# Side-chain substitutions in a minibinder against a Mur ligase C-terminal domain

A helical tryptophan marks the site studied here, on a Mur ligase C-terminal domain-containing protein from Verrucomicrobiales. Structures and outcomes alike were computed rather than measured, with effects on binding inferred from predicted complexes.

Target sequence: MRRFEWNGIIIFDDTYNANPESMAAALETLADIPVQNGARRIAVLGRMAEQGEHAPAAHRRTGELAASRGITVLAVGEGAEEIANGSESSQHFPDIESASEWLTSGCRAGDVVLFKGSRSAAIERVMNSAFPRN

Starting design, a 92-residue minibinder: SDEEKAERRARRRAFAQEAYQKLNEIRERLEEREERHGGRNPERMERLEERIDRLQDKIDDIFGKAVKGEATDEEMDAVLREIDAFIEEAEQ

A model of the two together, with the target as the first chain:
């Protein structure tokens, strides 16, 4: 997990891969990061690979965990839909453009944003589009 | 058309900017007021903060729909009216 800042927004890049255990660990770490009043903890999550018939339940439980810790979830791309069904504070975004726009126009200084998903989910593309580094 | 897409993007961006800014400003004003009055009504402040959190969730939700082309101008305007009504109430 790598950390950088973009215009006062703290970003955690954990986009190499994801499974149920690593998702839970990343979300618990995010939940423990202190934020100033009014700032949000945001998780941009892609699908987990290799879950087989357990995929719907694993994705839903990930969303439920995030909701229980007050984390705002952007579930991005094909296969991530069930993450959004785990919480009313979550939404599914079908493409990189819509998720990136929400982030660039909706994030505020002091927000903390985690990016995580399986390698095939390519969540780093959302991160790089929303928060381009030089 | 590209012009129509650009116009829709500008409208939803303006919505997000106004809505989040208004909510941030009222949160700051209420915090300053509480400090000045020594926290004399903590139960009221907790309720106001919960309403601010719910309004923030509404902004997050409607803007998410807007970037997906799933929100109308009236839906965005209704959220702004709700924020304005809350601000008016909270400052009494």
């Amino acid at each position: 997990m790598r950390r950088f800042e973009w215009n006062g927004i703290i970003i955690f890049d954990d986009t190499y891969n994801a499974n149920p255990e690593s998702m839970a660990a990343a979300l618990e770490t995010l939940a423990d990061i202190p934020v100033q009043n009014g700032a949000r903890r945001i998780a941009v999550l892609g699908r987990m690979a290799e879950q087989g018939e357990h995929a719907p339940a694993a994705h839903r439980r990930t969303g439920e965990l995030a909701a229980s810790r007050g984390i705002t979830v952007l579930a991005v791309g094909e296969g991530a839909e069930e993450i959004a069904n785990g919480s009313e504070s979550s939404q599914h975004f079908p493409d990189i453009e819509s998720a990136s726009e929400w982030l660039t126009s909706g994030c505020r200084a002091g927000d903390v944003v985690l990016f995580k998903g399986s390698r095939s989910a390519a969540i780093e593309r959302v991160m790089n589009s929303a928060f381009p580094r030089n | 058309s590209d012009e129509e897409k650009a116009e829709r993007r500008a409208r939803r961006r303006a919505f997000a900017q106004e809505a989040y800014q208004k909510l941030n400003e009222i949160r700051e004003r209420l915090e300053e007021r509480e400090e000045r009055h020594g926290g004399r009504n903590p139960e009221r402040m907790e309720r106001l903060e919960e309403r601010i959190d719910r309004l923030q969730d509404k902004i997050d939700d409607i803007f998410g729909k807007a970037v997906k082309g799933e929100a109308t101008d009236e839906e965005m305007d209704a959220v702004l009216r709700e924020i304005d009504a809350f601000i008016e109430e909270a400052e009494q």

The target's tryptophan, W102, shared its helix with S98, E101, S105 and G106, and the site also took in a strand carrying Q91 and F93. From the binder's first helix, R12 formed a salt bridge with target E101, while Y20 hydrogen-bonded to target R40 and rested on G106 and R108. From the second helix, D60, F63 and V67 gathered around the tryptophan. Each trial was compared with the best design up to that point, called the parent.

## 1. Y20N

Y20N was predicted to be strongly deleterious. The tyrosine had supplied both a hydrogen bond to target R40 and a broad surface against G106 and R108. With asparagine, no reliable binding arrangement emerged. The much shorter side chain probably could not span the same gap.

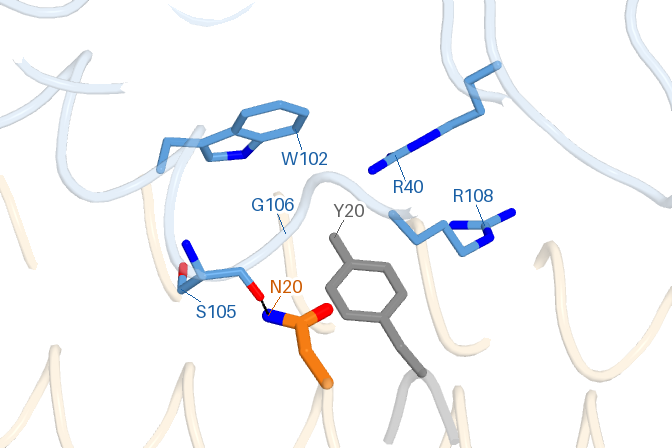
Y20N near target R40, G106 and R108, with the old side chain gray, the new one orange and target residues blue. Only one of the repeated predictions is pictured each time, with dashes for its possible hydrogen bonds; the text counts only contacts that most of the models share.

## 2. K65S

In the second helix, K65S was predicted to be highly deleterious. Lysine and serine both only grazed target Q91, so direct contacts did not explain the result. Elsewhere, binder R27 lost its hydrogen bond to target N37, and binder D61 and K68 lost theirs to Q91. The effect may have been indirect, through charge or helix stability.

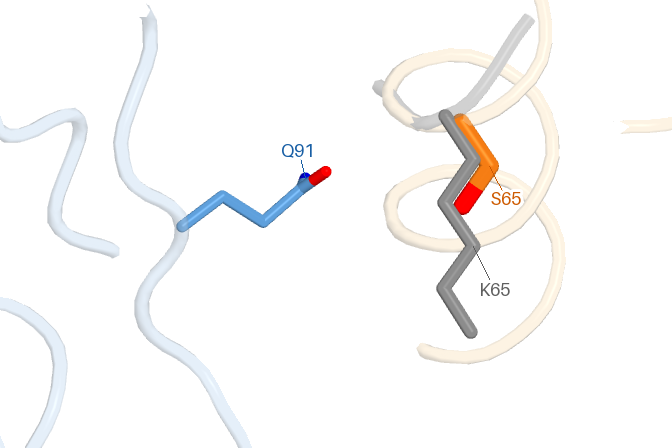
K65S beside target Q91.

## 3. G64A

Adding a methyl group through G64A had a strongly deleterious predicted effect. The glycine had faced target Q91, F93 and W102 with only faint contact, and the alanine variant could not be placed with confidence. Alanine normally suits a helix better, so the likely explanation was a lack of room where the helix approached the target's aromatic rings.

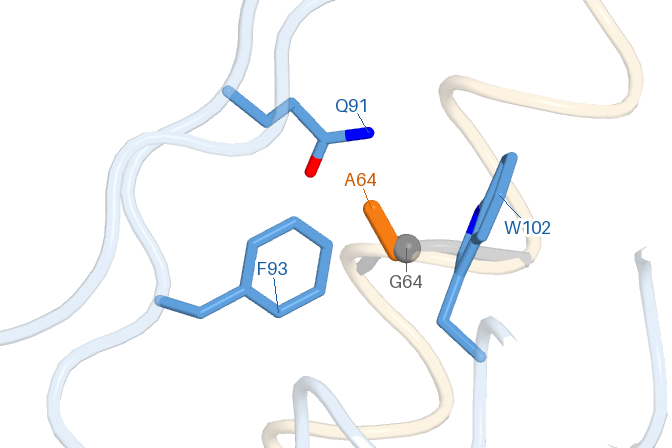
G64A, with the variant laid onto the earlier design's pose, near target Q91, F93 and W102.

## 4. R9K

The conservative substitution R9K was predicted to be neutral. Arginine had brushed target E101, and lysine lay more fully against it. Both offer a flexible, positive side chain near the glutamate, which may be why the exchange mattered little. The starting design remained the parent.

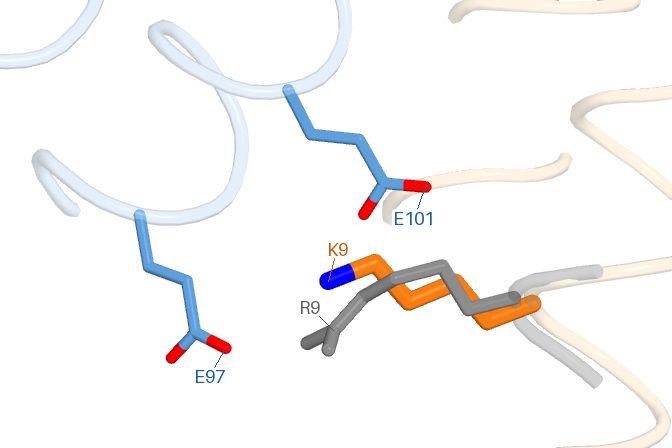
R9K with target E97 and E101.

## 5. D61K

Reversing a charge with D61K was predicted to be beneficial. The aspartate had hydrogen-bonded to target Q91 through its own backbone. Lysine instead lay along Q91 and reached the backbone of target E88 with a hydrogen bond. Its length and donor amine plausibly suited this acidic loop, enough to offset the lost hydrogen bonds from binder R27 to target N37 and from binder K68 to Q91. This variant became the parent.

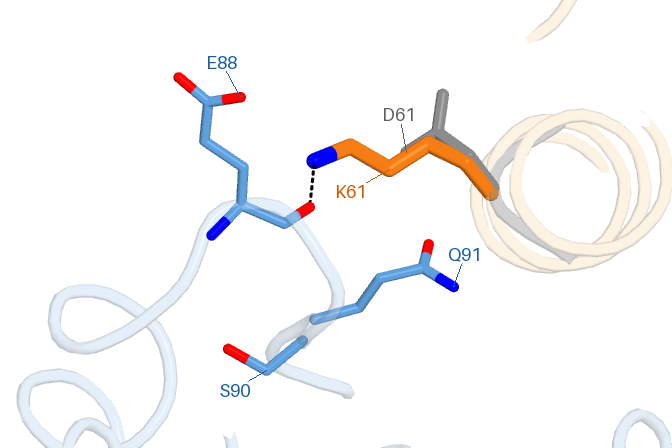
D61K with target E88, S90 and Q91.

## 6. K65E

Another charge reversal, K65E, was predicted to be deleterious. Glutamate made the same marginal contact with target Q91 as lysine, while binder V67 no longer packed against target W102. As with serine, the direct contacts gave no explanation. Both replacements removed a positive charge, which may have mattered at a distance.

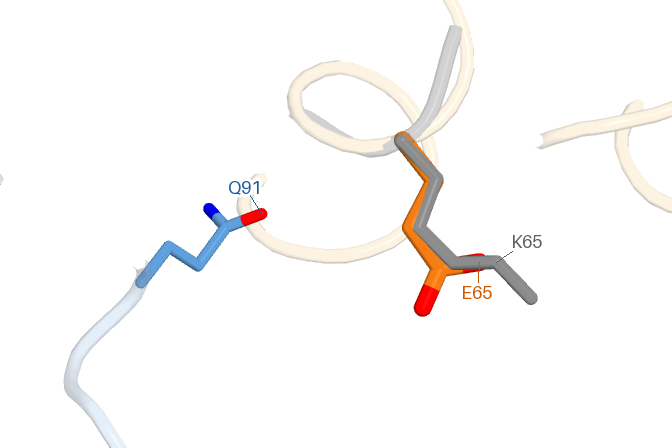
K65E beside target Q91.

## 7. R13Y

For R13Y, the predicted effect was strongly deleterious. Arginine had sat at the fringe of target E101 and S105. Tyrosine hydrogen-bonded to the backbone of target V73 and S89 and nestled among L74, S90, Q91, F93 and W102, but the whole binder had adopted a different pose. The ring's extensive contacts therefore came at the expense of the parent's arrangement, and could not be read as additions to it.

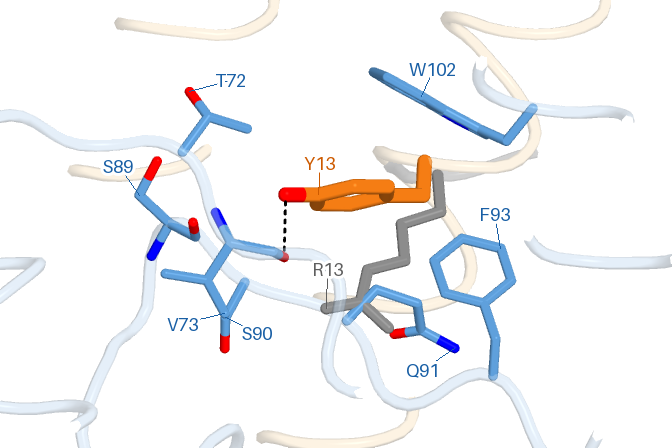
R13Y, with the old binder laid onto the new pose, near target V73, S89, Q91, F93 and W102.

## 8. R12Y

R12Y was predicted to be severely deleterious. Arginine had lain against target E101 and formed a salt bridge with it, which an uncharged tyrosine cannot do. The variant yielded no dependable pose, suggesting that this charge pair helped to anchor the first helix.

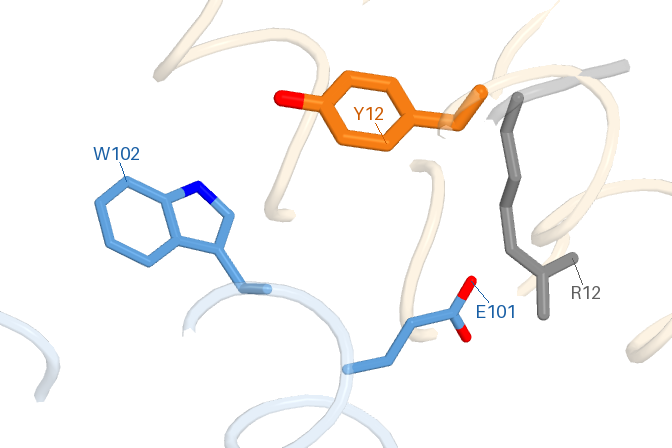
R12Y, with the variant laid onto the earlier design's pose, near target E101 and W102.

## 9. R27N

A neutral effect was predicted for R27N. In the parent, the arginine rested on target G38, whereas asparagine only skimmed N37 and G38. Binder Q56 also lost a hydrogen bond to the G38 backbone. Contacts with this target loop appeared to contribute little, and the substitution was not carried forward.

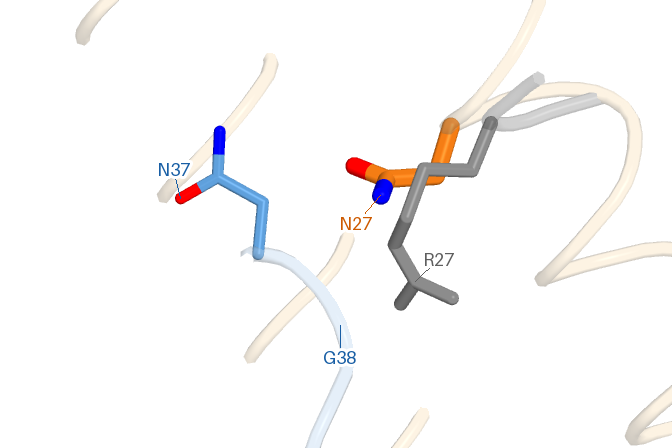
R27N with target N37 and G38.

## 10. D60M

Replacing an acid with a hydrophobic residue, D60M was predicted to be neutral. Aspartate had formed a salt bridge with target R40, touched W102 and hydrogen-bonded through its backbone to Q91 and W102. Methionine instead packed among target T72, S90, Q91, F93 and W102. Nearby contacts shifted too, with binder Y20 gaining W102 and leaving R108. Nonpolar packing seemed to compensate for the lost polar bonds, but the parent kept its aspartate.

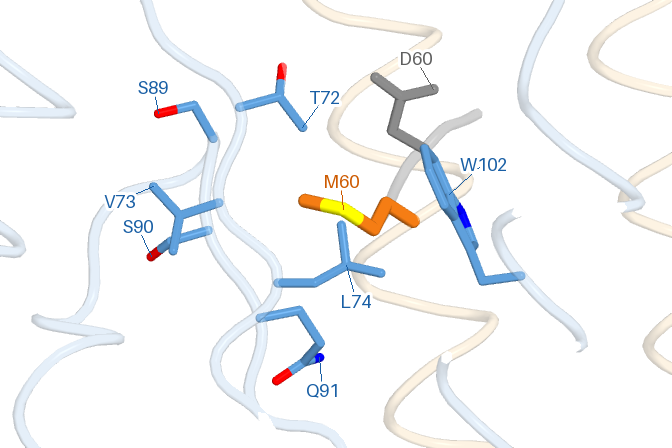
D60M with target T72, S90, Q91 and W102.

## 11. Y20Q and F63L

Together, Y20Q and F63L were predicted to be strongly deleterious. Glutamine hydrogen-bonded to target R108 and stayed against it, but lost the tyrosine's contact with G106. Leucine kept the phenylalanine's contacts with target W102 and S105, yet also fell short of G106. Removing both rings probably left this end of the target helix poorly covered, although the cost could not be assigned to either substitution.

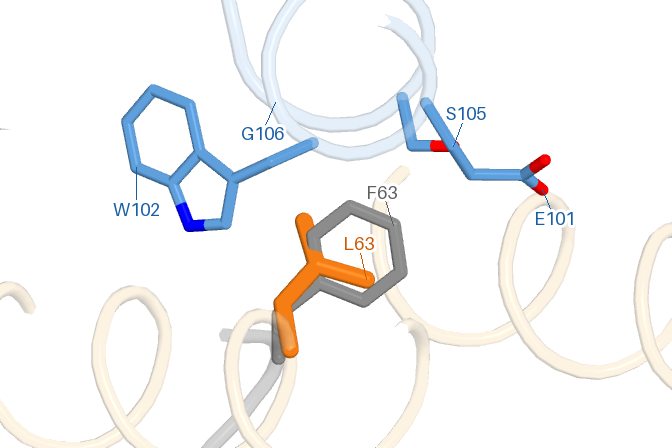
F63L with target W102, S105 and G106.

## 12. F63W

Enlarging the ring with F63W was predicted to be beneficial. Phenylalanine had covered target W102, S105 and G106. Tryptophan covered E101, W102 and S105 and added a hydrogen bond to the W102 backbone. Binder Y20 shifted from target R108 to S105, and binder R27 came near the like-charged R108. The indole's wider surface and its NH donor, which phenylalanine lacks, probably accounted for the gain. F63W joined D61K in the new parent.

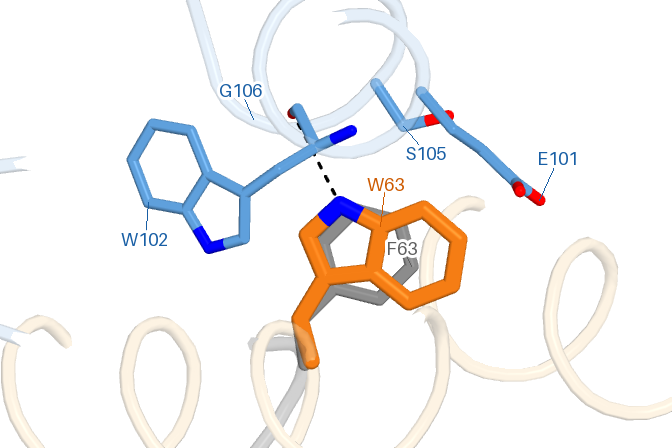
F63W with target E101, W102, S105 and G106.

## 13. R12Y

On the updated parent, R12Y was again predicted to be strongly deleterious. Arginine no longer packed against target E101 in this parent, but had retained the salt bridge, and tyrosine once more left the binder without a credible placement. This pointed to the charge pair as the more important part of the arginine's role.

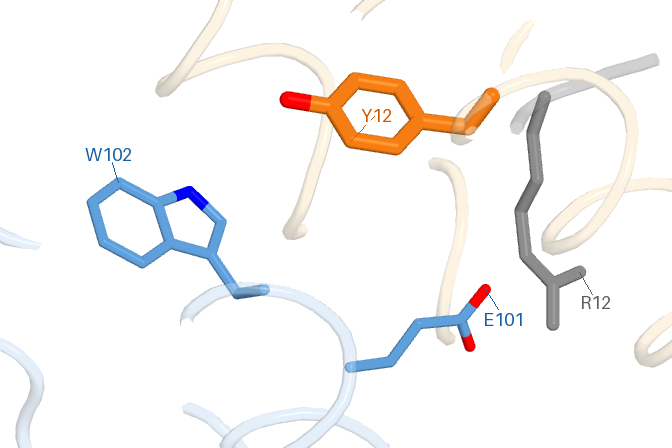
R12Y, with the variant laid onto the earlier design's pose, beside target E101 and W102.

## 14. Y20N and V67I

The combination of Y20N and V67I was predicted to be deleterious. Tyrosine had rested on target S105 and G106, whereas asparagine scarcely reached S105 and R108. Isoleucine kept the valine's contacts with target S98, E101 and W102 but lost F93. New hydrogen bonds, from binder Q56 to target R108 and from binder K61 to the target S90 backbone, apparently did not compensate. The result agreed with the earlier cost of Y20N, but did not isolate V67I.

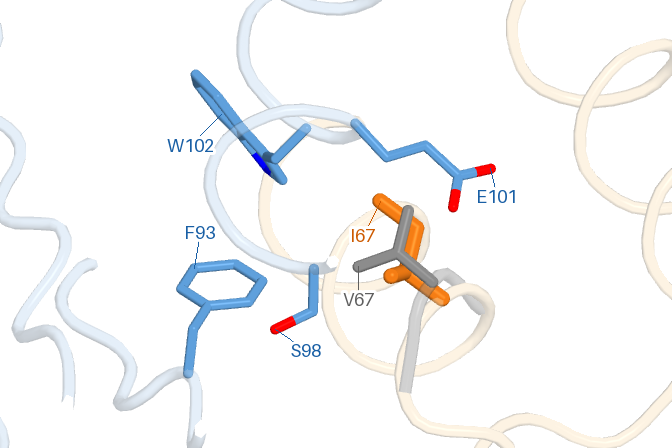
V67I with target F93, S98, E101 and W102.

## 15. R12Y and V67I

Pairing R12Y with V67I gave a strongly deleterious prediction. In the parent, R12 paired with target E101 and V67 sat among target F93, S98, E101 and W102. The variant's position was too uncertain for contacts to be assigned. Since R12Y alone had done the same, the trial said little about isoleucine.

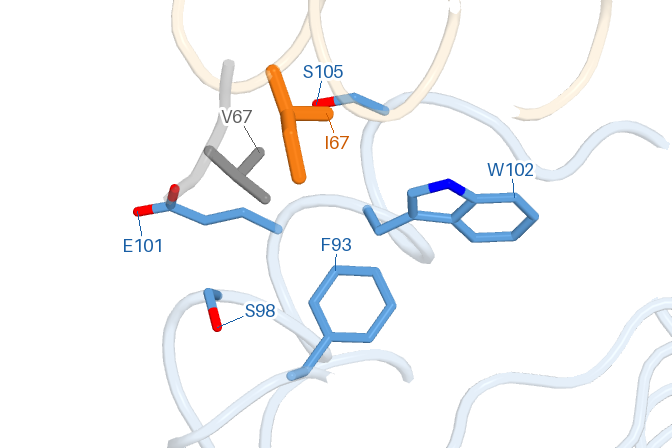
V67I near target F93, S98, E101, W102 and S105.

## 16. R9K and D57I

R9K combined with D57I was predicted to be beneficial. Lysine, like arginine, stayed at the edge of target E101. Aspartate had made no consistent target contact, whereas isoleucine packed against target E88 and S89. Binder K61 gained a hydrogen bond to the target S90 backbone, while binder Q56 and K68 lost packing against target R40 and F93, respectively.

The earlier neutrality of R9K made D57I the likelier contributor, perhaps by adding surface and removing a negative charge near E88, but neither was tested alone on this parent. Both were retained.

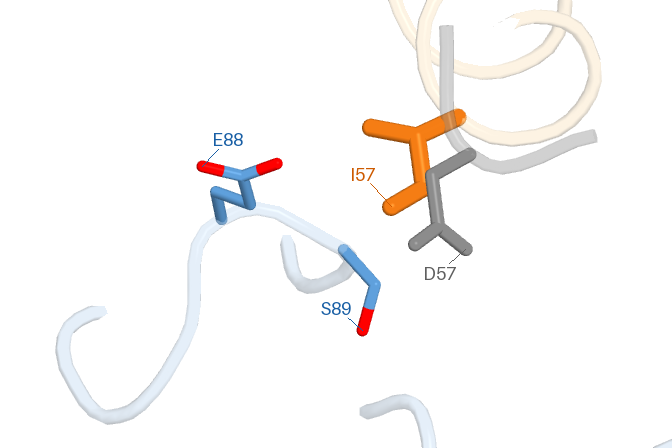
D57I with target E88 and S89.

## The final design and what the predictions favor

The best design overall carried R9K, D57I, D61K and F63W. It had a confidently modelled interface and was predicted to bind far better than the starting design.

Final sequence: SDEEKAERKARRRAFAQEAYQKLNEIRERLEEREERHGGRNPERMERLEERIDRLQIKIDKIWGKAVKGEATDEEMDAVLREIDAFIEEAEQ

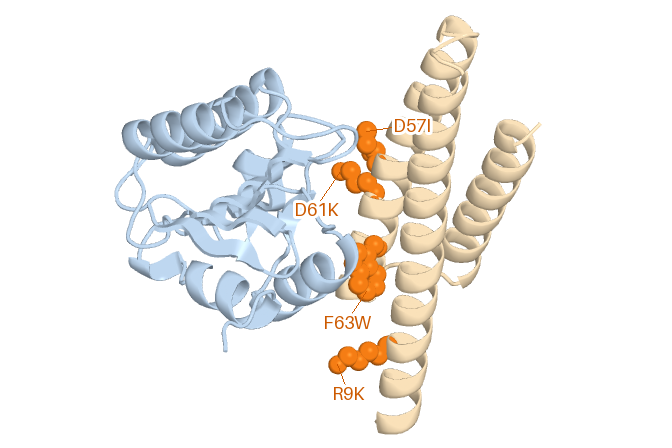
The whole final complex, with the target pale blue, the binder pale orange and side chains that differ from the start as orange spheres.

Against the target's W102 helix, the predictions favored a large aromatic side chain with a hydrogen-bond donor at binder position 63, tyrosine at 20 over target S105 and G106, and glycine at 64. Valine at 67 filled the space beside target F93, with no evidence that isoleucine improved on it. Target E101 was best matched by positive charge, with binder R12 and R13 both forming salt bridges in the final model.

Along the target's E88–S90 loop, the predictions favored lysine at binder position 61 to bond to the backbone, and probably a hydrophobic residue at 57. Position 60 accepted either aspartate, paired with target R40, or methionine, packed near W102, and positions 9 and 27 tolerated the replacements tried.

The changes to avoid were tyrosine at binder positions 12 or 13, a smaller polar residue at 20, added bulk at 64, and serine or glutamate in place of K65, whose predicted importance exceeded what its contacts suggested.